User: My target is a BolA-like protein from Dikarya, with this sequence: MASQTPIEDAIRQKITAALKPTTLDIHNDSHLHAHHEPMQGVTSKETHFRVIITSESFQSKMQAARHRLVYSLLKDELAQEGGIHALQLRTMTPEEEAKRKAQEAEAE

My starting design is an 88-residue minibinder: QVEPSDLTEEKMTEILRDVVKEFGAENYAGKYADEIKRFISEKYGISEENITLPEPDHGTLPLEIFAQDSKTGEWEMYFFFAPISELQ

Backbone model:
């Protein structure tokens, strides 16, 4: 059975295999960038993604190195026709994620 | 400094259009990469080390910009590319 979200599936598969993330949030924001949202049909609008990744693999890596790693993993999805047009990426170690969550809880 | 929220599709397209106007799409990246990064940096206030110009592919120009949220200290990368036909 063919996937209805092949780009999202590829992101999840490649990131999971390479980075073993403890958190992987993939958001398809493509609908926020169209004048008319697809009403129905077979067209998958998988062009705008926001991806949040928490992985111990990012330990001791500067943010630029983390982002280039992710870019290299997803180069096919970024290059293919009808693929990713815009990618927003946030990368964290588990320690950084815990720190962010603590800050958010304190502000509430 | 550039905030992640400033890196909209419209802003990224504007940057790419300026680069094409100044350098031509055929000169994107490659040997002009450092000059293009400096141009973007001077015009938009984005540090050169936070700009990446991946090689063009299939008639599109890619742009990658790395920005830090000044309130949280968190970094976000925005990767964007557009068909050259939309940039001229």
């Amino acid at each position: 059975m063919a996937s209805q979200t092949p780009i999202e599936d590829a992101i999840r598969q490649k990131i999971t295999a390479a980075l073993k993330p403890t958190t992987l949030d993939i958001h398809n924001d493509s609908h926020l960038h169209a004048h008319h949202e697809p009403m129905q049909g077979v067209t998958s609008k998988e062009t705008h993604f926001r991806v949040i990744i928490t992985s111990e693999s990012f330990q001791s890596k500067m943010q630029a190195a983390r982002h280039r790693l992710v870019y290299s993993l997803l180069k096919d999805e970024l290059a293919q026709e009808g693929g990713i047009h815009a990618l927003q990426l946030r990368t964290m170690t588990p320690e950084e994620e815990a720190k962010r969550k603590a800050q958010e809880a304190e502000a509430e | 400094q550039v905030e992640p929220s400033d890196l909209t599709e419209e802003k990224m397209t504007e940057i790419l259009r300026d680069v094409v106007k100044e350098f031509g799409a055929e000169n994107y990246a490659g040997k002009y990469a450092d000059e293009i990064k400096r141009f973007i940096s001077e015009k938009y206030g984005i540090s050169e080390e936070n700009i990446t110009l991946p090689e063009p592919d299939h008639g599109t120009l890619p742009l990658e910009i790395f920005a830090q949220d000044s309130k949280t200290g968190e970094w976000e990368m925005y990767f964007f590319f557009a068909p050259i036909s939309e940039l001229q």

What does the site look like?

Expert: It includes a target strand running from Ala86 to Arg90, a helical surface bearing Gln63, His67, Arg68 and Tyr71, and the stretch from Leu78 to His85, which passes from helix into loop. All structures and binding effects here are computed estimates, untested by experiment. Each variant is compared with the reference, meaning the best design so far.

User: Does E49D, in a binder loop, undermine the starting design?

Expert: The start has no reliable placement on the target, so its contacts are unknown. This variant is predicted to keep pace, and the shorter acid leaves the placement just as uncertain. The start remains the reference.

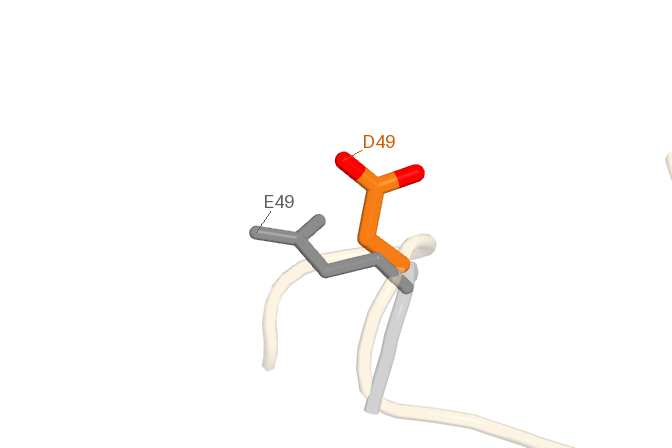
Binder mutation E49D, with the old side chain gray and the new one orange; target residues, blue in close-ups, are too distant to appear. Throughout, dashed lines are the polar contacts of just the one model drawn; the text follows the consensus of the predictions, so the two can differ.

User: Is Y78R, in the binder's second strand, worth synthesizing for tighter binding?

Expert: No, it is predicted to bind worse, so Tyr78 stays. Arginine replaces an aromatic ring with a positive charge, but neither design docks clearly enough to explain the loss.

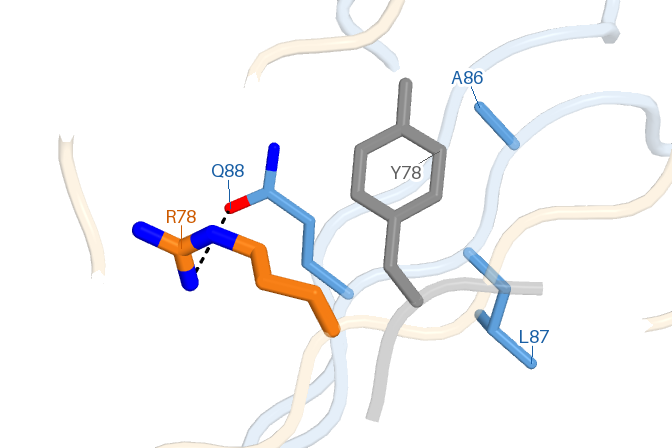
Y78R, with target Ala86, Leu87 and Gln88.

User: Indicate whether F80S, on the same strand, raises, lowers or preserves binding.

Expert: It lowers predicted binding, and Phe80 is kept. Serine offers less hydrophobic surface and generally favors strands less, though there are no dependable contacts to support either explanation.

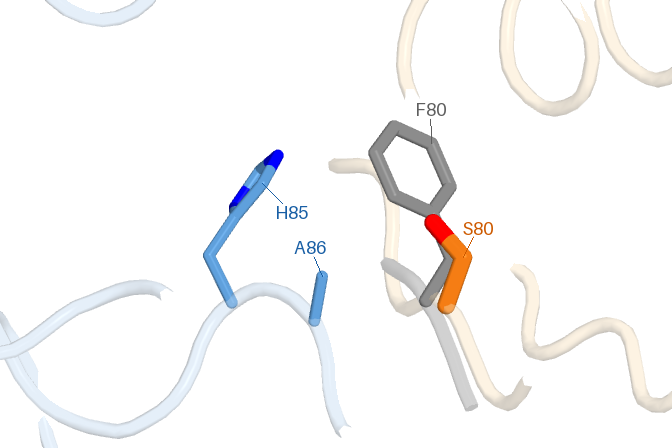
F80S, with target His85 and Ala86.

User: Does binding get worse or better with Y78T?

Expert: Most likely neither, according to the predictions, so the reference stands. The binder still has no settled position. Threonine and tyrosine both suit strands, which may be why this mutation is tolerated better than arginine.

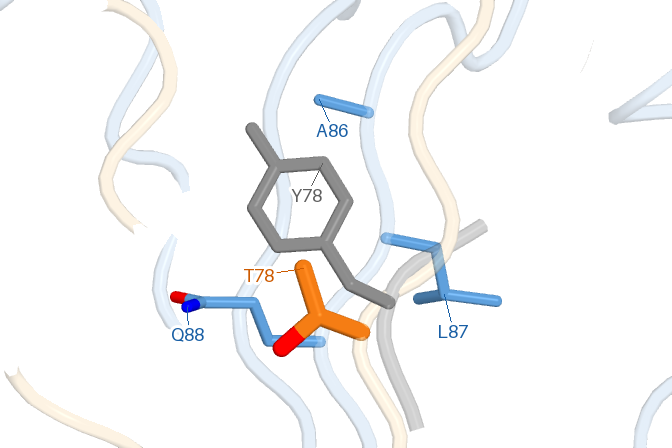
Y78T beside target Ala86, Leu87 and Gln88.

User: What happens to binding with E74Q, which removes a charge from the second strand?

Expert: It is expected to stay put, and Glu74 remains. The docking is too uncertain to assign partners to either the acid or the amide.

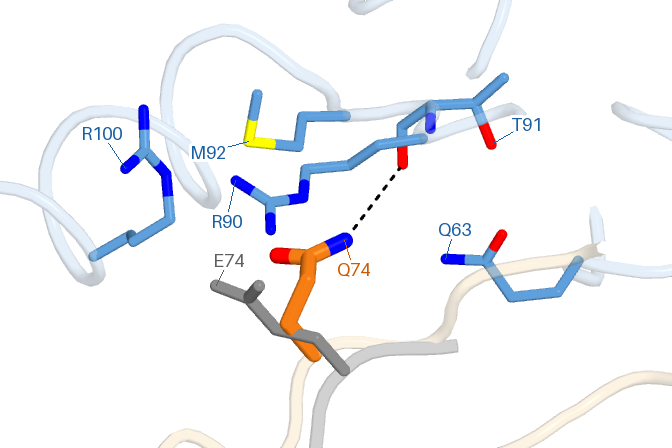
E74Q, with target residues including Gln63, Arg90 and Arg100.

User: Does M77W, also on that strand, undermine the reference?

Expert: Yes, modeled binding weakens, so Met77 stays. A bulky, rigid indole may fit less easily than flexible methionine, but without a trustworthy pose that is conjecture.

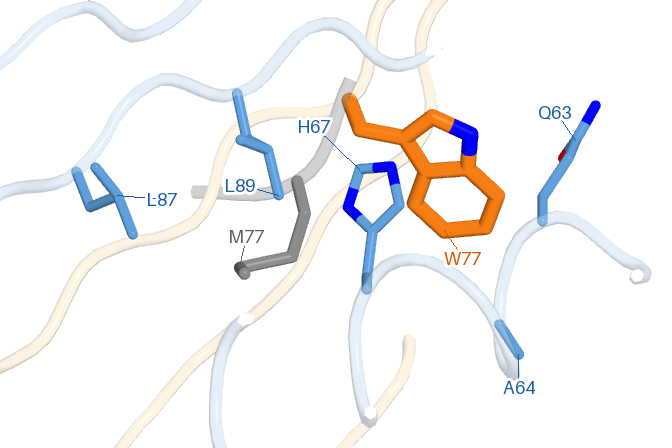
M77W, with target residues including His67, Leu87 and Leu89.

User: Is F66D, in the binder's first strand, worth synthesizing?

Expert: Phe66 has no assignable partners in the reference. The variant is likely worth making, since predicted binding improves. The binder now takes a credible pose, with Asp66 hydrogen bonding to target His67. A small polar group probably suits that histidine better than a phenyl ring does. This becomes the reference.

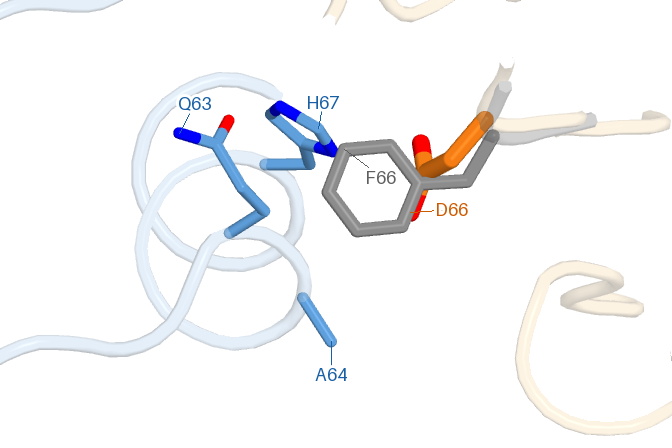
F66D, with target Gln63, Ala64 and His67.

User: Do E55I and F79P together raise, lower or preserve binding?

Expert: Binder Glu55, in a loop, has no consistent target contact. Phe79, in the second strand, rests against target Tyr71 and Leu87 and shares a backbone hydrogen bond with Leu87. The pair sharply lowers predicted binding and is dropped. The defined pose disappears. Proline lacks a backbone NH and disrupts strand pairing, making it the likelier cause, although neither mutation is tested alone.

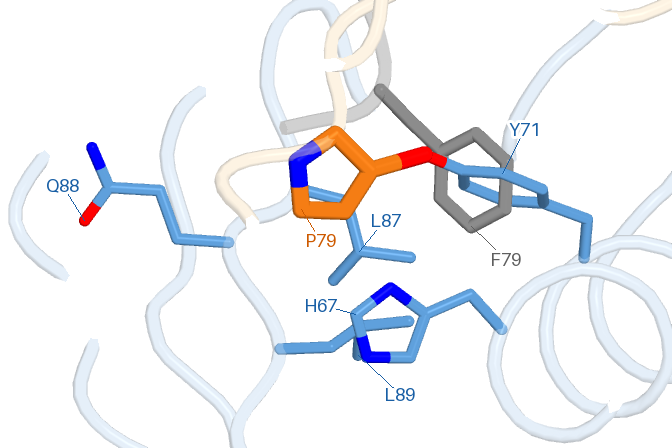
F79P, with target residues including Tyr71 and Leu87.

User: Is binding worse or better with F79Y, at that same ring beside target Tyr71 and Leu87?

Expert: Worse, the predictions suggest, so Phe79 is retained. The binder again loses its clear placement. Tyrosine can still pair through its backbone, so its added hydroxyl may simply fit poorly in these largely hydrophobic surroundings.

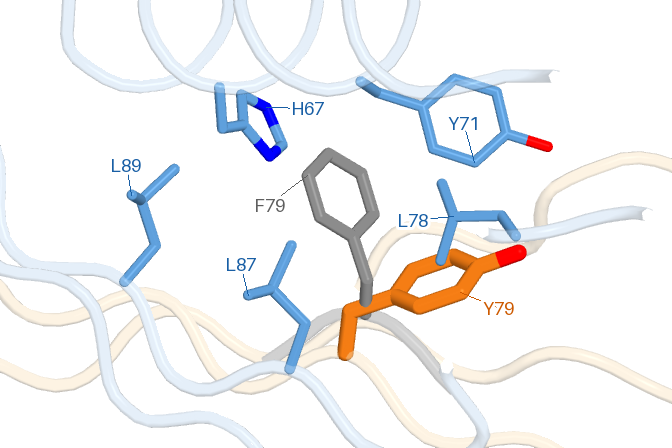
F79Y, with target residues including Tyr71, Leu78 and Leu87.

User: What happens to binding with F81K?

Expert: Phe81, in the second strand, lies against target Tyr71 and Leu78, while its backbone hydrogen bonds to His85. Predicted binding goes up greatly, making this the reference. Lys81 keeps the His85 bonds, leans on that residue, and hydrogen bonds to the backbone of target Leu78 and Gln80. Elsewhere, binder Asp57 meets target Ala79, and binder Tyr78 leaves Ala86 and Leu87. A flexible polar side chain probably suits the exposed backbone here better than a ring.

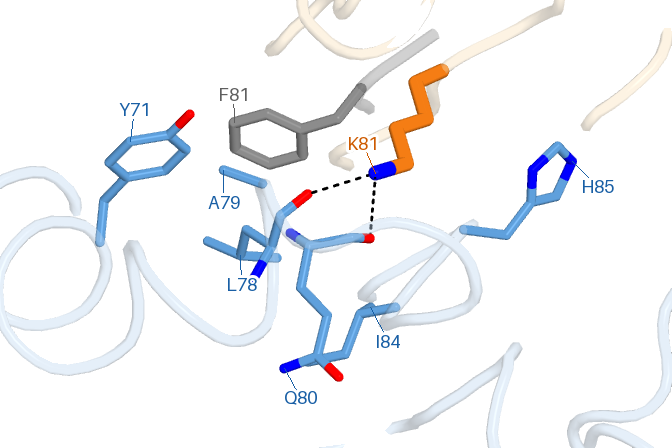
F81K, with target residues including Leu78, Gln80 and His85.

User: Does D66L undermine what the reference does well?

Expert: Binder Asp66 touches target His67 and hydrogen bonds to it. Leucine does undermine predicted binding, so Asp66 stays. Leu66 contacts target Gln63 and His67, and binder Glu64 settles against Tyr71, but the hydrogen bond is gone. The extra packing apparently cannot replace it.

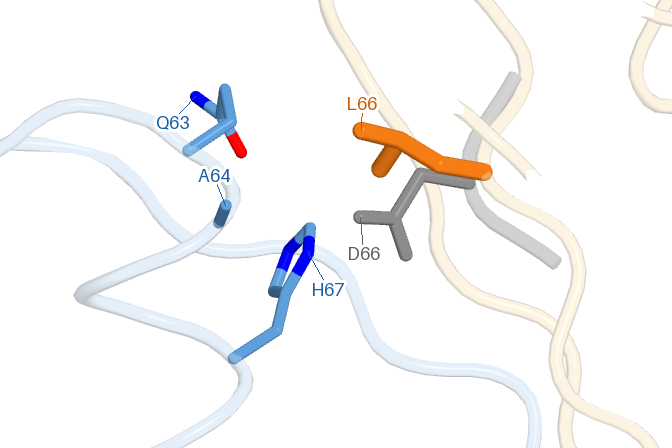
D66L beside target Gln63, Ala64 and His67.

User: Is D57A worth making for tighter binding?

Expert: Asp57 sits in a binder loop against target Ala79. The mutation is likely worthwhile: computed binding improves, and it joins the reference. Ala57 only grazes Ala79, while binder Lys81 gains a hydrogen bond to the backbone of target Ile84. The benefit may come from no longer holding a charge against a nonpolar side chain.

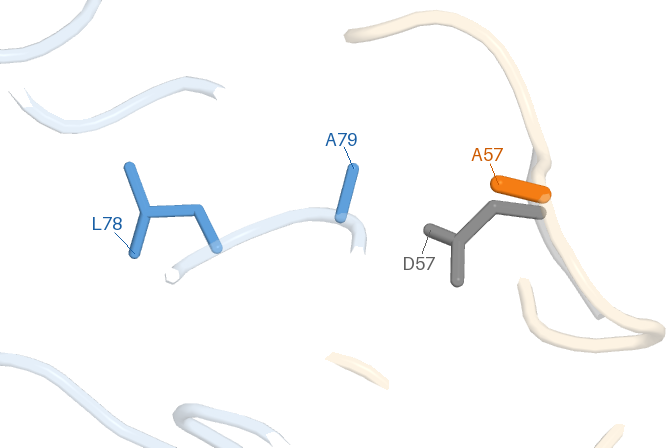
D57A, with target Leu78 and Ala79.

User: Indicate whether E64M with Y78H raises, lowers or preserves binding.

Expert: Glu64, in the binder's first strand, only brushes target His67 and Tyr71, while Tyr78 rests on target Gln88. The pair raises predicted binding, and both mutations carry forward. Met64 packs against Tyr71, and His78 keeps the Gln88 contact. Methionine plausibly suits an aromatic surface better than an acid does, but the two contributions cannot be separated.

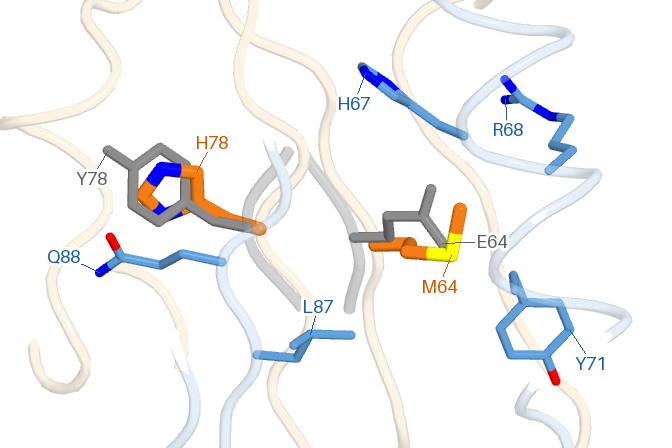
E64M and Y78H, with target residues including His67, Tyr71 and Gln88.

User: Does binding get worse or better with H58W plus E86Q?

Expert: Both sit in binder loops, His58 against target Gln80 and Glu81, and Glu86 against target Pro38. Predicted binding is about the same, so neither is adopted. Trp58 has the same partners as histidine, while Gln86 has no lasting contact. Either both changes matter little or their effects cancel.

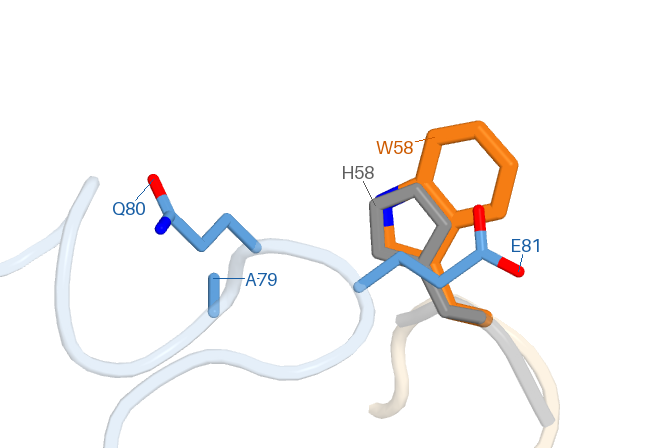
H58W, with target Ala79, Gln80 and Glu81.

User: What happens with D66T and W75H together?

Expert: In the current reference, binder Asp66 has a salt bridge to target Arg68 as well as its His67 contacts. Trp75, in the second strand, lies on target Gln63. Binding is expected to hold steady, and the reference is unchanged. Thr66 loses the salt bridge but still touches and hydrogen bonds to His67, and His75 still meets Gln63. Binder Thr52 and Met64 gain packing against target Arg68 and His67 respectively, while His58 leaves Gln80. Taken with the leucine result, this suggests that hydrogen bonding matters more than charge at position 66.

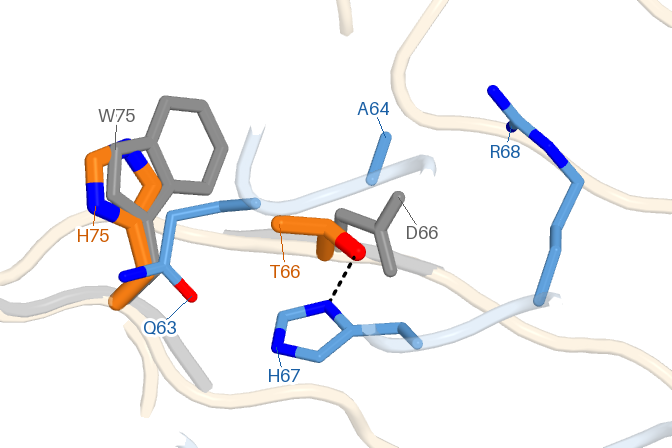
D66T and W75H, with target Gln63, Ala64, His67 and Arg68.

User: Does E76M undermine the reference?

Expert: Glu76, in the second strand, lies alongside target Arg90. The variant keeps pace in predicted binding and is not carried forward. Met76 contacts target Gln88 instead, and binder His58 loses touch with Gln80. One packing partner seems about as useful as the other.

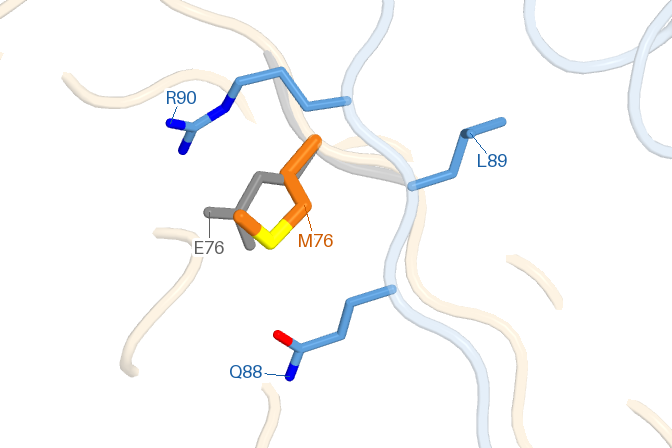
E76M, with target Gln88, Leu89 and Arg90.

User: Is the charge reversal E74R worth synthesizing?

Expert: Binder Glu74 forms salt bridges with target Arg90 and Arg100 and packs against the latter. The variant is probably not worth making, as modeled binding looks unchanged, so Glu74 stays. Arg74 sits near both positive charges, yet still touches Arg100 and finds a salt bridge with target Glu104. That new attraction may offset the losses.

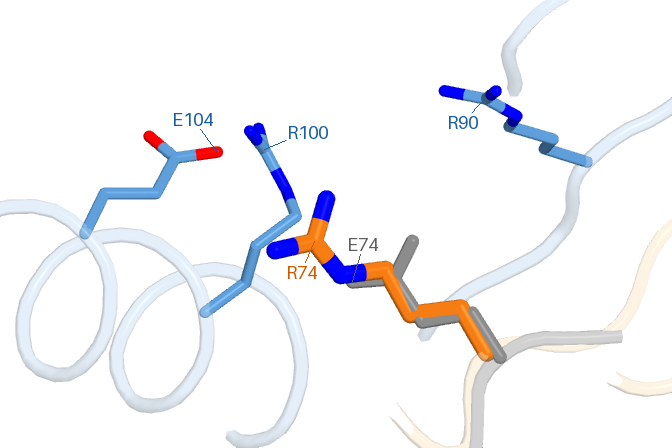
E74R, with target Arg90, Arg100 and Glu104.

User: Does K81E raise, lower or preserve binding?

Expert: Binder Lys81 hydrogen bonds to the backbone of target Leu78, Gln80 and Ile84, and holds His85 through packing and its own backbone. Glutamate preserves predicted binding, so the reference keeps Lys81. Glu81 gives up lysine's side-chain bonds, but retains backbone pairing and packing with His85 and hydrogen bonds to it through its side chain. Binder His58 gains a bond to the backbone of target Ala79, and Phe79 replaces Phe80 against His85. Positive charge therefore seems unnecessary here, with either long polar residue finding partners.

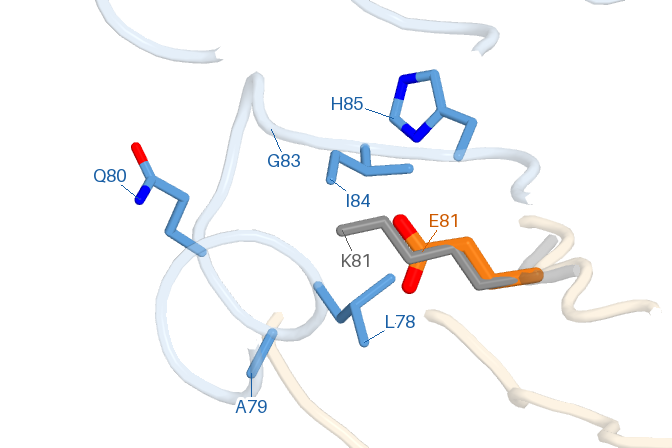
K81E, with target residues including Leu78, Gln80, Ile84 and His85.

User: Which design is best overall?

Expert: The one carrying D57A, E64M, F66D, Y78H and F81K, which has a confidently modeled interface and is predicted to bind far better than the start. Its sequence is: QVEPSDLTEEKMTEILRDVVKEFGAENYAGKYADEIKRFISEKYGISEENITLPEPAHGTLPLMIDAQDSKTGEWEMHFFKAPISELQ

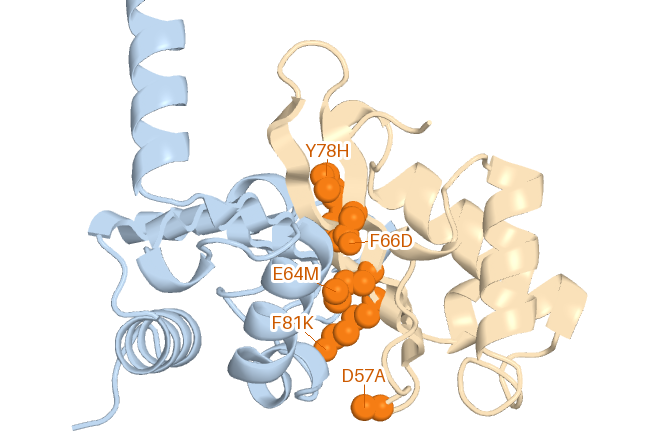
The whole final complex, with the target pale blue, the binder pale orange and side chains that differ from the start as orange spheres.

User: What does this target want from a binder?

Expert: The predictions favor a strand that pairs with the target's backbone, joining binder Met77, Phe79 and Lys81 to target Leu89, Leu87 and His85 respectively. Position 77 suits methionine, lying against target His67 and Leu89, and position 79 suits phenylalanine, against Leu78 and Leu87. Position 81 favors a long polar side chain of either charge.

Facing the target's helical surface, they favor a small hydrogen-bonding residue at binder position 66 for His67, and alanine over aspartate at 57, near Ala79. Methionine at 64, against Tyr71, is supported only in combination with histidine at 78. Binder positions 58, 74, 75, 76 and 86 also touch the target but tolerate the substitutions tried.

The predictions argue against phenylalanine or leucine at 66, phenylalanine at 81, and tyrosine or, most likely, proline at 79. Tryptophan at 77, arginine at 78 and serine at 80 also look unfavorable, though that evidence comes from designs whose placement on the target is uncertain.